# Computed Effects of Sequential Edits in a Minibinder Against a Sortase-like Acyltransferase

The target is the sortase-like acyltransferase from Pseudonocardiaceae; the sequence shown may be one domain of it.

Target sequence: MIPRAELSALNSTIDRFFAPPGSAHAAGARRWPVVRPLRPSDLPRVEAMSPRLSPTSLHHRFFVGTPAIPAALLRQLRRLDHRQQEAVVALVGTDVVGLAQYASTGRPARADLAVLVVDSWQRMGVGRALVTRLADLASAQGVRTFDAAVLPGNDAAHLGIAAMWPGALGTADEDSINYQLPLPPPG

Starting binder sequence: PSYAELFSRLFNQFLSELLAILREYRENPGMTKEEFDRKLDELVKKYRKKKYRLMYDFGFIDEIIDDDD

Here is the predicted structure of the unmutated complex.
């Protein structure tokens, strides 16, 4: 059993490792993102994520070369019905640092999962927090399985899936590794 | 190797060293809180430098950041 003070030191030290560049002047204090369903007022904040995303992160999310979040995604986010399509954002103040979404595949109880986290916040558990919240919303709408297509080189996504769904098996397709991820996540 | 693979390796090394410092503090009654805090600070500075080098090597930042401040 880990004592409360030791656990606090562990979490605080991990947070300092992941802290964005230039946060040193705000020394010691780190605000964990608020995770909640996307609102229409968040759309300009989602668009503002683009300069904080590396070409690799954009490639891993959109599978094509793109210099920024595509306008098509922003149009999709404007049309969410919160049943067959839903999105969750992670915010620090007014800055969106992460986005997760699902969209129905036309198959009963299945939805495609997509996750995007700005590079400076990656591997800090933001993706897990987003997916956990989104999974709750999806389950309430009758979704029982997320489908995720992941590029072979996207090691962070593969590791994140393995952590949340131990034993998940990827099935190779032409350009991606496809996972079927039952809800709720077992861990 | 991909950025994500190298970053995962780096994070796992960081976590391993972090857990060792936590174990040492729990098991060594001679280690003061000040010494514990210093070791954590040094660990963070070491691995943040490695992280920024990795980001620079992959073109995610234009200059290597030195945030020892």

All structures and effects below are computed, not measured: each effect is read from how a structure prediction model scores the interface.

## Step 1: E5T/F14Y

Both edits fall in the binder's helix 1. E5T replaces an acidic side chain with a small polar one, and F14Y adds a hydroxyl to an aromatic ring. The effect of E5T/F14Y on binding is predicted to be detrimental, by a plain margin. The incumbent, here the starting design, has no reliably placed binding mode, and neither does the variant, so no contact at Glu5 or Phe14 can explain the drop. The two edits are also not separated. Neither is carried forward.

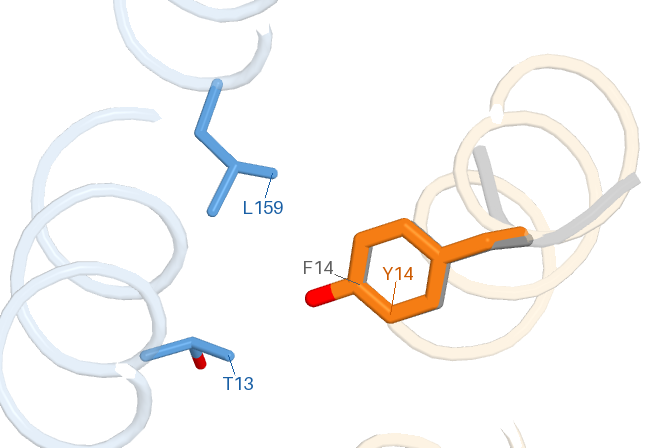
Close-up of F14Y, with the old binder laid onto the new pose: the old side chain is gray, the new one orange, and target residues Thr13 and Leu159 blue. Each close-up shows one of several predicted models, with close polar atoms joined by dashes; some don't hold up in repeat predictions, and the text doesn't count them.

## Step 2: F11K/Y47W

F11K puts a positive charge in place of an aromatic ring in helix 1, while Y47W enlarges an aromatic side chain in helix 2. Carrying F11K/Y47W, the binder forms an interaction with the target that is predicted to match the incumbent's, or nearly so. The model still cannot settle on a binding mode before or after the edits, so the contacts do not show whether the two changes are harmless or offset each other. The incumbent stays the starting design.

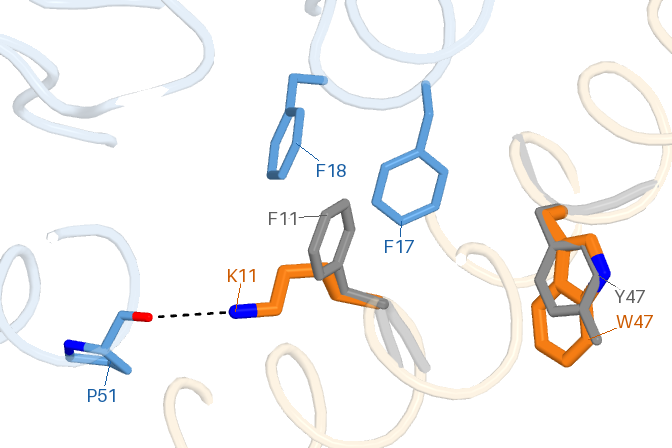
Close-up of F11K/Y47W, with the old binder laid onto the new pose and target residues Phe17, Phe18 and Pro51 drawn.

## Step 3: L22I/K51R

L22I reshapes an aliphatic side chain in helix 1, and K51R exchanges one basic residue for another in helix 2. Note on L22I/K51R: predicted binding stays about where it was. The variant does show contacts. Binder Ile22 rests against target Glu6 and Leu10, and the Arg51 side chain hydrogen-bonds to the backbone of target Phe17, Ala19 and Met124 while lying against Phe17 and Phe18. The incumbent offers no dependable pose for comparison. Both edits conserve chemical character, which may be why little changes. Neither is kept.

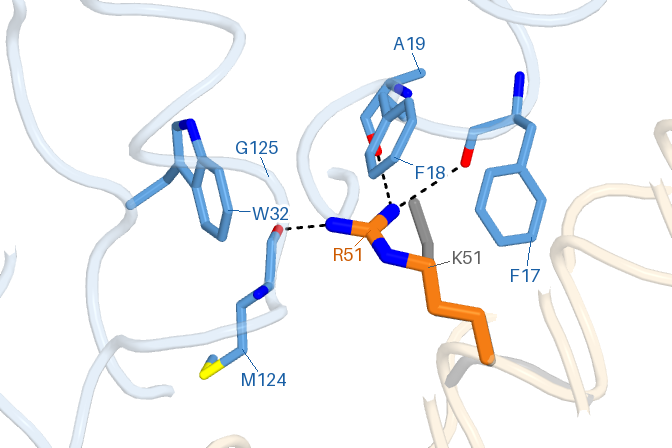
Close-up of K51R, with the old binder laid onto the new pose and target residues Phe17, Phe18, Ala19, Trp32, Met124 and Gly125 drawn.

## Step 4: S8D

This single edit gives helix 1 a negative charge where it had a small hydroxyl. The S8D variant's affinity is predicted to rise far above the incumbent's. Ser8 had no confidently modelled contacts; Asp8 forms a salt bridge with target Arg123 and touches Leu159. It also sits near target Asp155, a like charge that should count against it. The likely reason for the gain is the pairing of opposite charges with Arg123, which appears to outweigh that repulsion. S8D is carried forward, and the incumbent is now the starting design plus this edit.

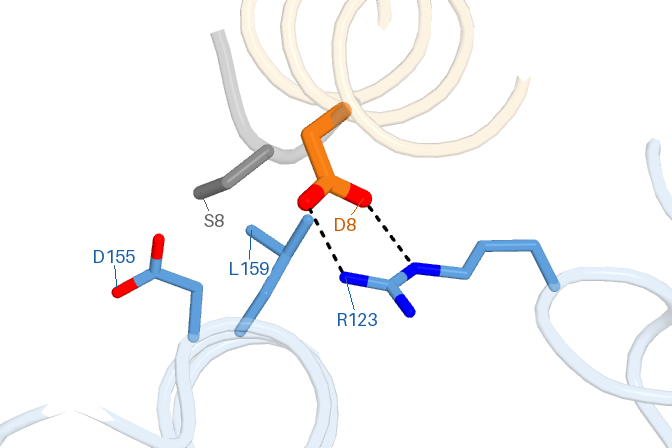
Close-up of S8D, with target residues Arg123, Asp155 and Leu159 drawn.

## Step 5: L40R

Helix 2 receives a long, positively charged side chain in place of an aliphatic one. The entry for L40R lists its predicted effect on binding as strongly unfavorable. Leu40 makes only light contact with target Ala9, Thr13 and Arg16. Arg40 gains a firmer contact with Thr13 but brings its charge close to Arg16, also positive. Elsewhere in the binder, Phe36 loses its contact with Ala9 and Val44 loses Thr13. Repulsion between the two arginines is a plausible cause. Leu40 is retained.

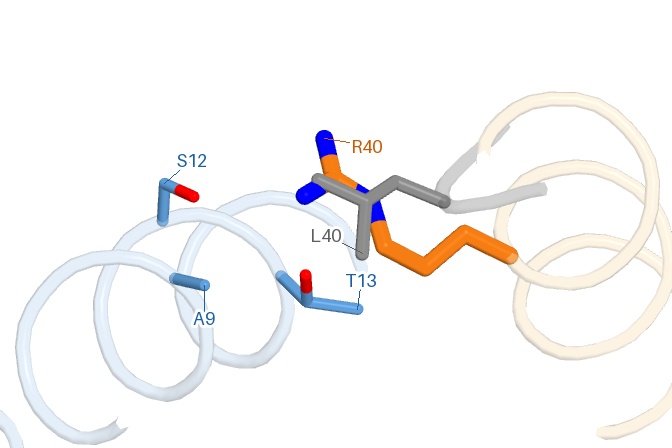
Close-up of L40R, with target residues Ala9, Ser12 and Thr13 drawn.

## Step 6: F7H/I65L

F7H swaps a phenyl ring for a smaller, more polar one in helix 1; I65L is a conservative aliphatic change in the C-terminal loop. Introducing F7H/I65L into the binder is predicted to decrease its affinity for the target sharply. In the incumbent, Phe7 packs against target Phe17, Phe18 and Arg123, and Ile65 against Pro21. The variant has no trustworthy pose, so both sets of contacts disappear from view. The more polar ring may suit the two target phenylalanines poorly, but the edits are not separated. Both are dropped.

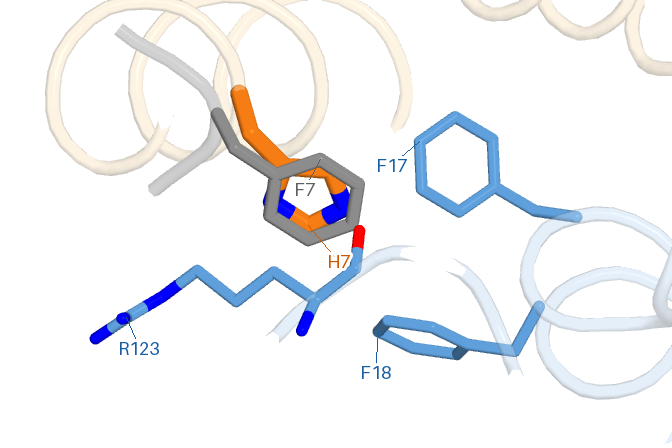
Close-up of F7H, with target residues Phe17, Phe18 and Arg123 drawn.

## Step 7: R48D

This edit reverses the charge at a helix 2 position and shortens the side chain. The effect of R48D on binding is predicted to be severely detrimental. The Arg48 side chain hydrogen-bonds to the backbone of target Arg16, Phe17, Ala19 and Pro20, and also lies along Phe17. With Asp48, the model no longer places the binder with confidence. The shorter, acidic side chain probably cannot replace that network, and its charge is opposite to the one it replaces. Arg48 remains in the incumbent.

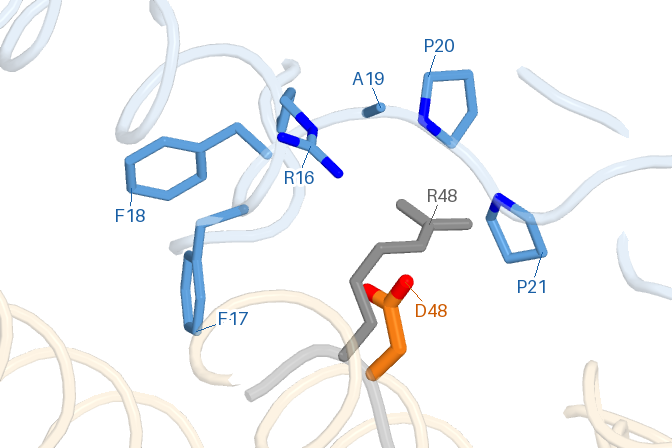
Close-up of R48D, with target residues Arg16, Phe17, Phe18, Ala19, Pro20 and Pro21 drawn.

## Step 8: F7Q/L22R

Both edits place polar side chains at hydrophobic positions in helix 1: an amide at position 7 and a positive charge at position 22. Carrying F7Q/L22R, the binder forms an interaction with the target that is predicted to be far weaker than the incumbent's. Phe7 contacts target Phe17, Phe18 and Arg123, while Leu22 contacts Glu6 and Leu10; the variant has no reliable pose in which to find replacements. Loss of hydrophobic surface is a reasonable explanation, though the share owed to each edit is unknown. Neither is adopted.

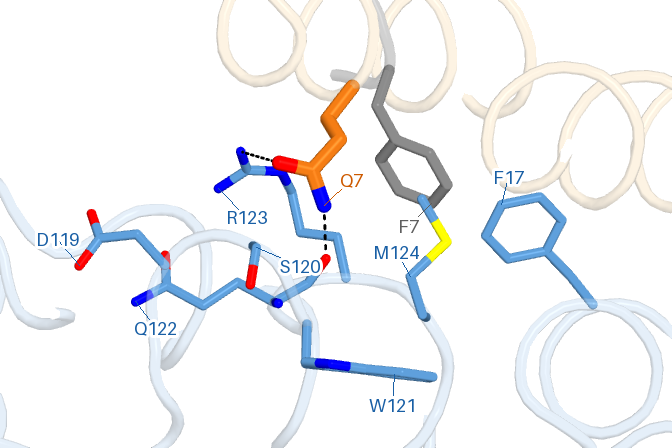
Close-up of F7Q, with target residues Phe17, Asp119, Ser120, Trp121, Gln122, Arg123 and Met124 drawn.

## Step 9: R48E/E63I

R48E again reverses the charge at position 48, this time with a longer acid, and E63I turns an acidic loop residue aliphatic. Note on R48E/E63I: predicted binding goes down by a large margin. Arg48 loses its modelled hydrogen bonds to the backbone of target Arg16, Phe17, Ala19 and Pro20, along with its contact with Phe17, as confidence in the pose collapses. Glu63 had only grazed target Ala27. The loss of the arginine seems the likelier cause, but this pair does not isolate it. The incumbent is unchanged.

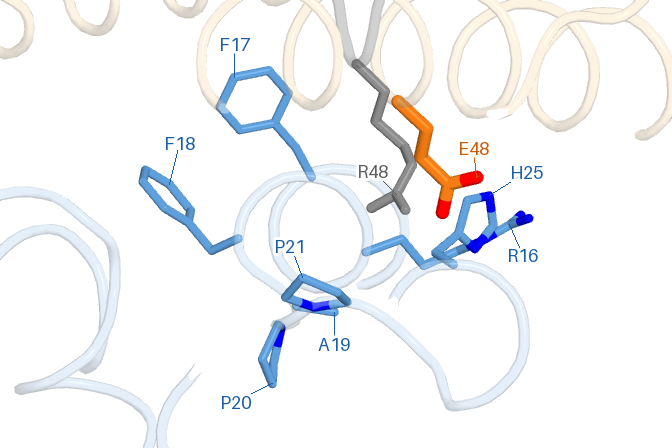
Close-up of R48E, with target residues Arg16, Phe17, Phe18, Ala19, Pro20, Pro21 and His25 drawn.

## Step 10: I61N/E63F

Both edits lie in the binder's C-terminal loop: I61N makes an aliphatic position polar, and E63F replaces an acid with an aromatic ring. The I61N/E63F variant's affinity is predicted to sink far below the incumbent's. Ile61 has no lasting contact with the target, and Glu63 meets Ala27 only lightly. The variant has no confident pose. Such thin contacts do not account for so large a drop, and the cause stays open. Both original residues are kept.

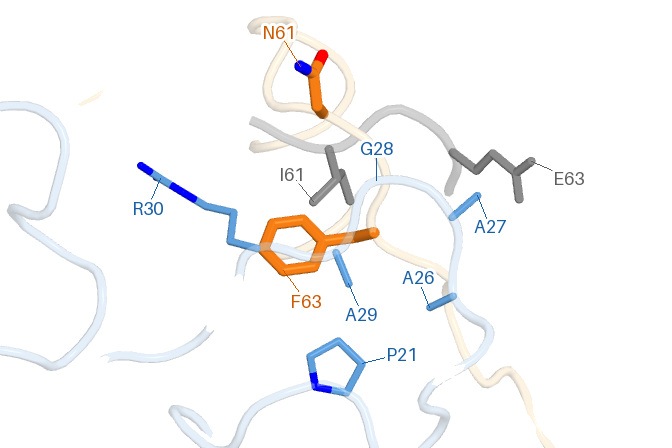
Close-up of I61N/E63F, with the variant laid onto the earlier design's pose and target residues Pro21, Ala26, Ala27, Gly28, Ala29 and Arg30 drawn.

## Step 11: F7W

Here position 7 in helix 1 stays aromatic but becomes larger, with no second edit. The entry for F7W lists its predicted effect on binding as strongly unfavorable. Trp7 keeps all the target partners of Phe7, namely Phe17, Phe18 and Arg123, and its side chain adds a hydrogen bond to the backbone of Arg123. The contact list therefore does not explain the loss. The extra bulk may fit poorly, but that is only an inference. Phe7 stays.

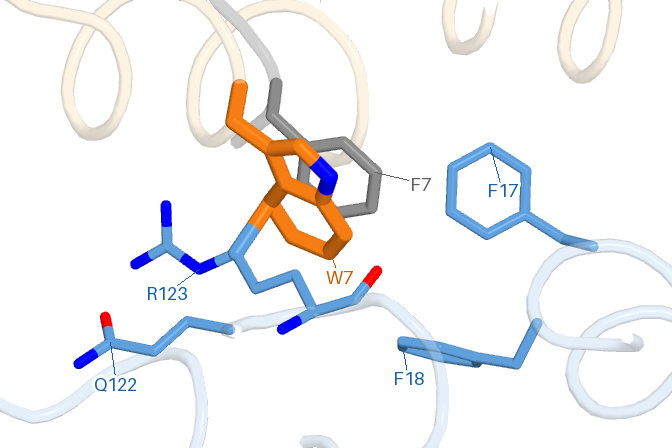
Close-up of F7W, with target residues Phe17, Phe18, Gln122 and Arg123 drawn.

## Step 12: V44D

A small aliphatic side chain in helix 2 gives way to an acidic one. Introducing V44D into the binder is predicted to decrease its affinity for the target greatly. Val44 packs against target Thr13 and Arg16; with Asp44, no confident pose remains. An acid near Arg16 might look attractive on charge alone, yet the prediction goes the other way, perhaps because a charged group is costly to bury where a hydrophobic one sat. Val44 is retained.

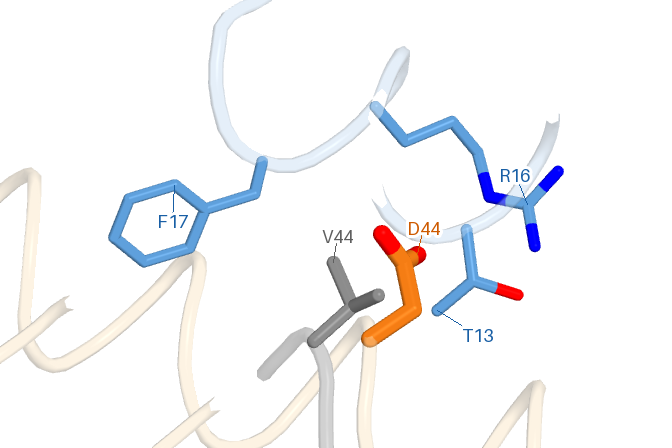
Close-up of V44D, with target residues Thr13, Arg16 and Phe17 drawn.

## Step 13: Y52W/D67T

Y52W enlarges an aromatic residue in helix 2, and D67T removes a negative charge near the C-terminus. The effect of Y52W/D67T on binding is predicted to be strongly detrimental. Tyr52 packs against target Pro21, whereas Trp52 holds no steady contact with the target. At position 67, a slight touch on Pro21 and Gly22 becomes an equally slight one on His25. Trp52 may be too large to keep the proline contact, but the edits came together. Neither is carried forward.

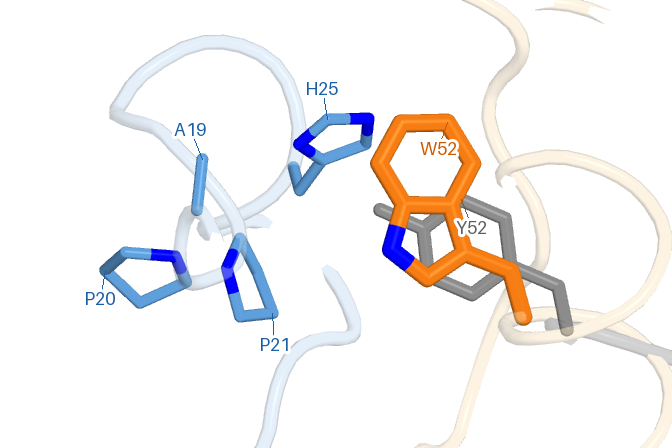
Close-up of Y52W, with target residues Ala19, Pro20, Pro21 and His25 drawn.

## Step 14: Y52F

Position 52 keeps its aromatic ring and loses only the hydroxyl. Carrying Y52F, the binder forms an interaction with the target that is predicted to be stronger than the incumbent's, by a plain margin. Phe52 still packs against target Pro21. Nearby in helix 2, Val44 gains contact with Phe17 and gives up Thr13. A less polar ring may simply suit the proline better. Y52F is carried forward, joining S8D in the incumbent.

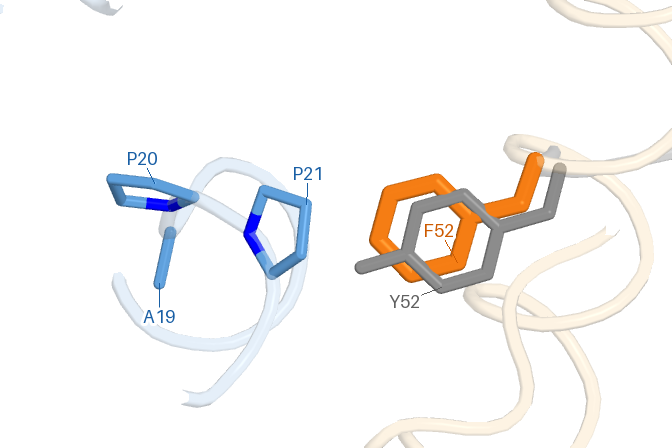
Close-up of Y52F, with target residues Ala19, Pro20 and Pro21 drawn.

## Step 15: N12A/L18T

Both edits shorten side chains in helix 1: N12A removes an amide, and L18T replaces an aliphatic group with a small, partly polar one. Note on N12A/L18T: predicted binding goes up, by a plain margin. Position 12 brushes target Leu159 before and after. Thr18 keeps Leu10 and Thr13 but gives up Ile14. Among its neighbors, Leu15 trades Ile14 for Ala162, Leu19 gains Leu10, and Leu22 gains Glu6. The smaller side chains may let these leucines settle closer, though the pair leaves the credit undivided. Both edits are carried forward.

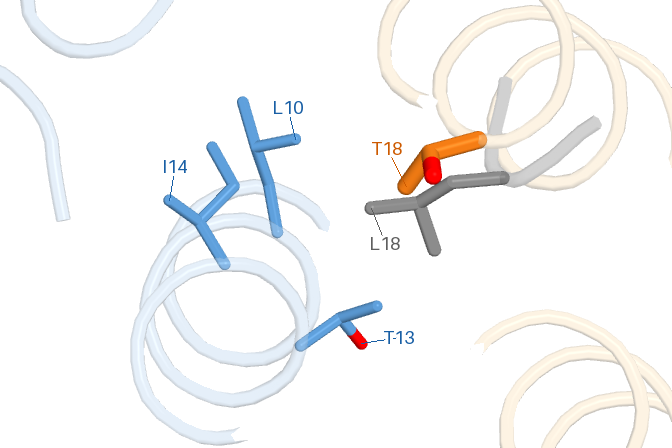
Close-up of L18T, with target residues Leu10, Thr13 and Ile14 drawn.

## The final design

The overall best is the starting design with S8D, Y52F and N12A/L18T. It is predicted to bind far better than the start, with a confidently modelled interface.

Final binder sequence: PSYAELFDRLFAQFLSETLAILREYRENPGMTKEEFDRKLDELVKKYRKKKFRLMYDFGFIDEIIDDDD

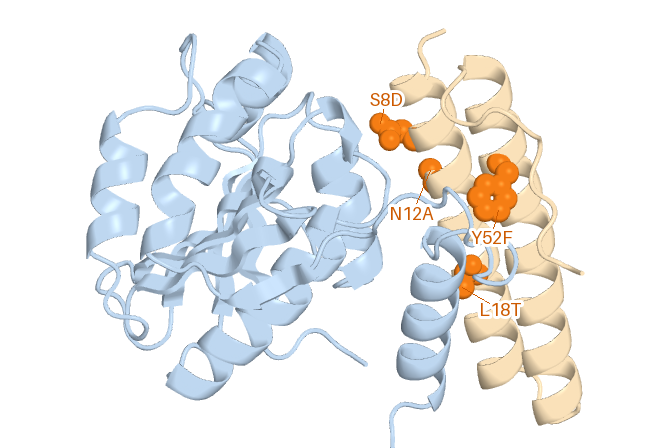
The whole final complex, with the target pale blue, the binder pale orange, and side chains that differ from the start shown as orange spheres.

## What this target wants from a binder

The predictions favor two binder helices lying against a largely hydrophobic target surface, with charges placed at a few specific points. In helix 1, Phe7 meets target Phe17, Phe18 and Arg123. Tryptophan alone is predicted to be much worse there, and histidine and glutamine fare badly in pairs, so phenylalanine is the safest choice. Asp8, tested alone, supplies the acid that pairs with Arg123.

Farther along helix 1, Phe11, Phe14, Leu15, Leu19 and Leu22 cover target residues including Leu10, Ile14 and Phe17. Threonine is acceptable at position 18, at least alongside Ala12. Arg26 pairs with target Glu6.

In helix 2, Arg48 reaches the target backbone around Phe17 to Pro20. Aspartate alone is predicted to be very harmful there, and glutamate does no better in a pair. Position 44 favors small and aliphatic over acidic, position 40 favors leucine over arginine near target Arg16, and position 52 favors phenylalanine over tyrosine against Pro21. Asp41 offers Arg16 a matching charge.

What to avoid, on these predictions, is a positive charge beside Arg16, an acid at position 44 or 48, and extra bulk at position 7. Caution also applies to the C-terminal loop: its contacts are sparse, yet paired edits there coincide with large predicted losses that the contacts do not explain.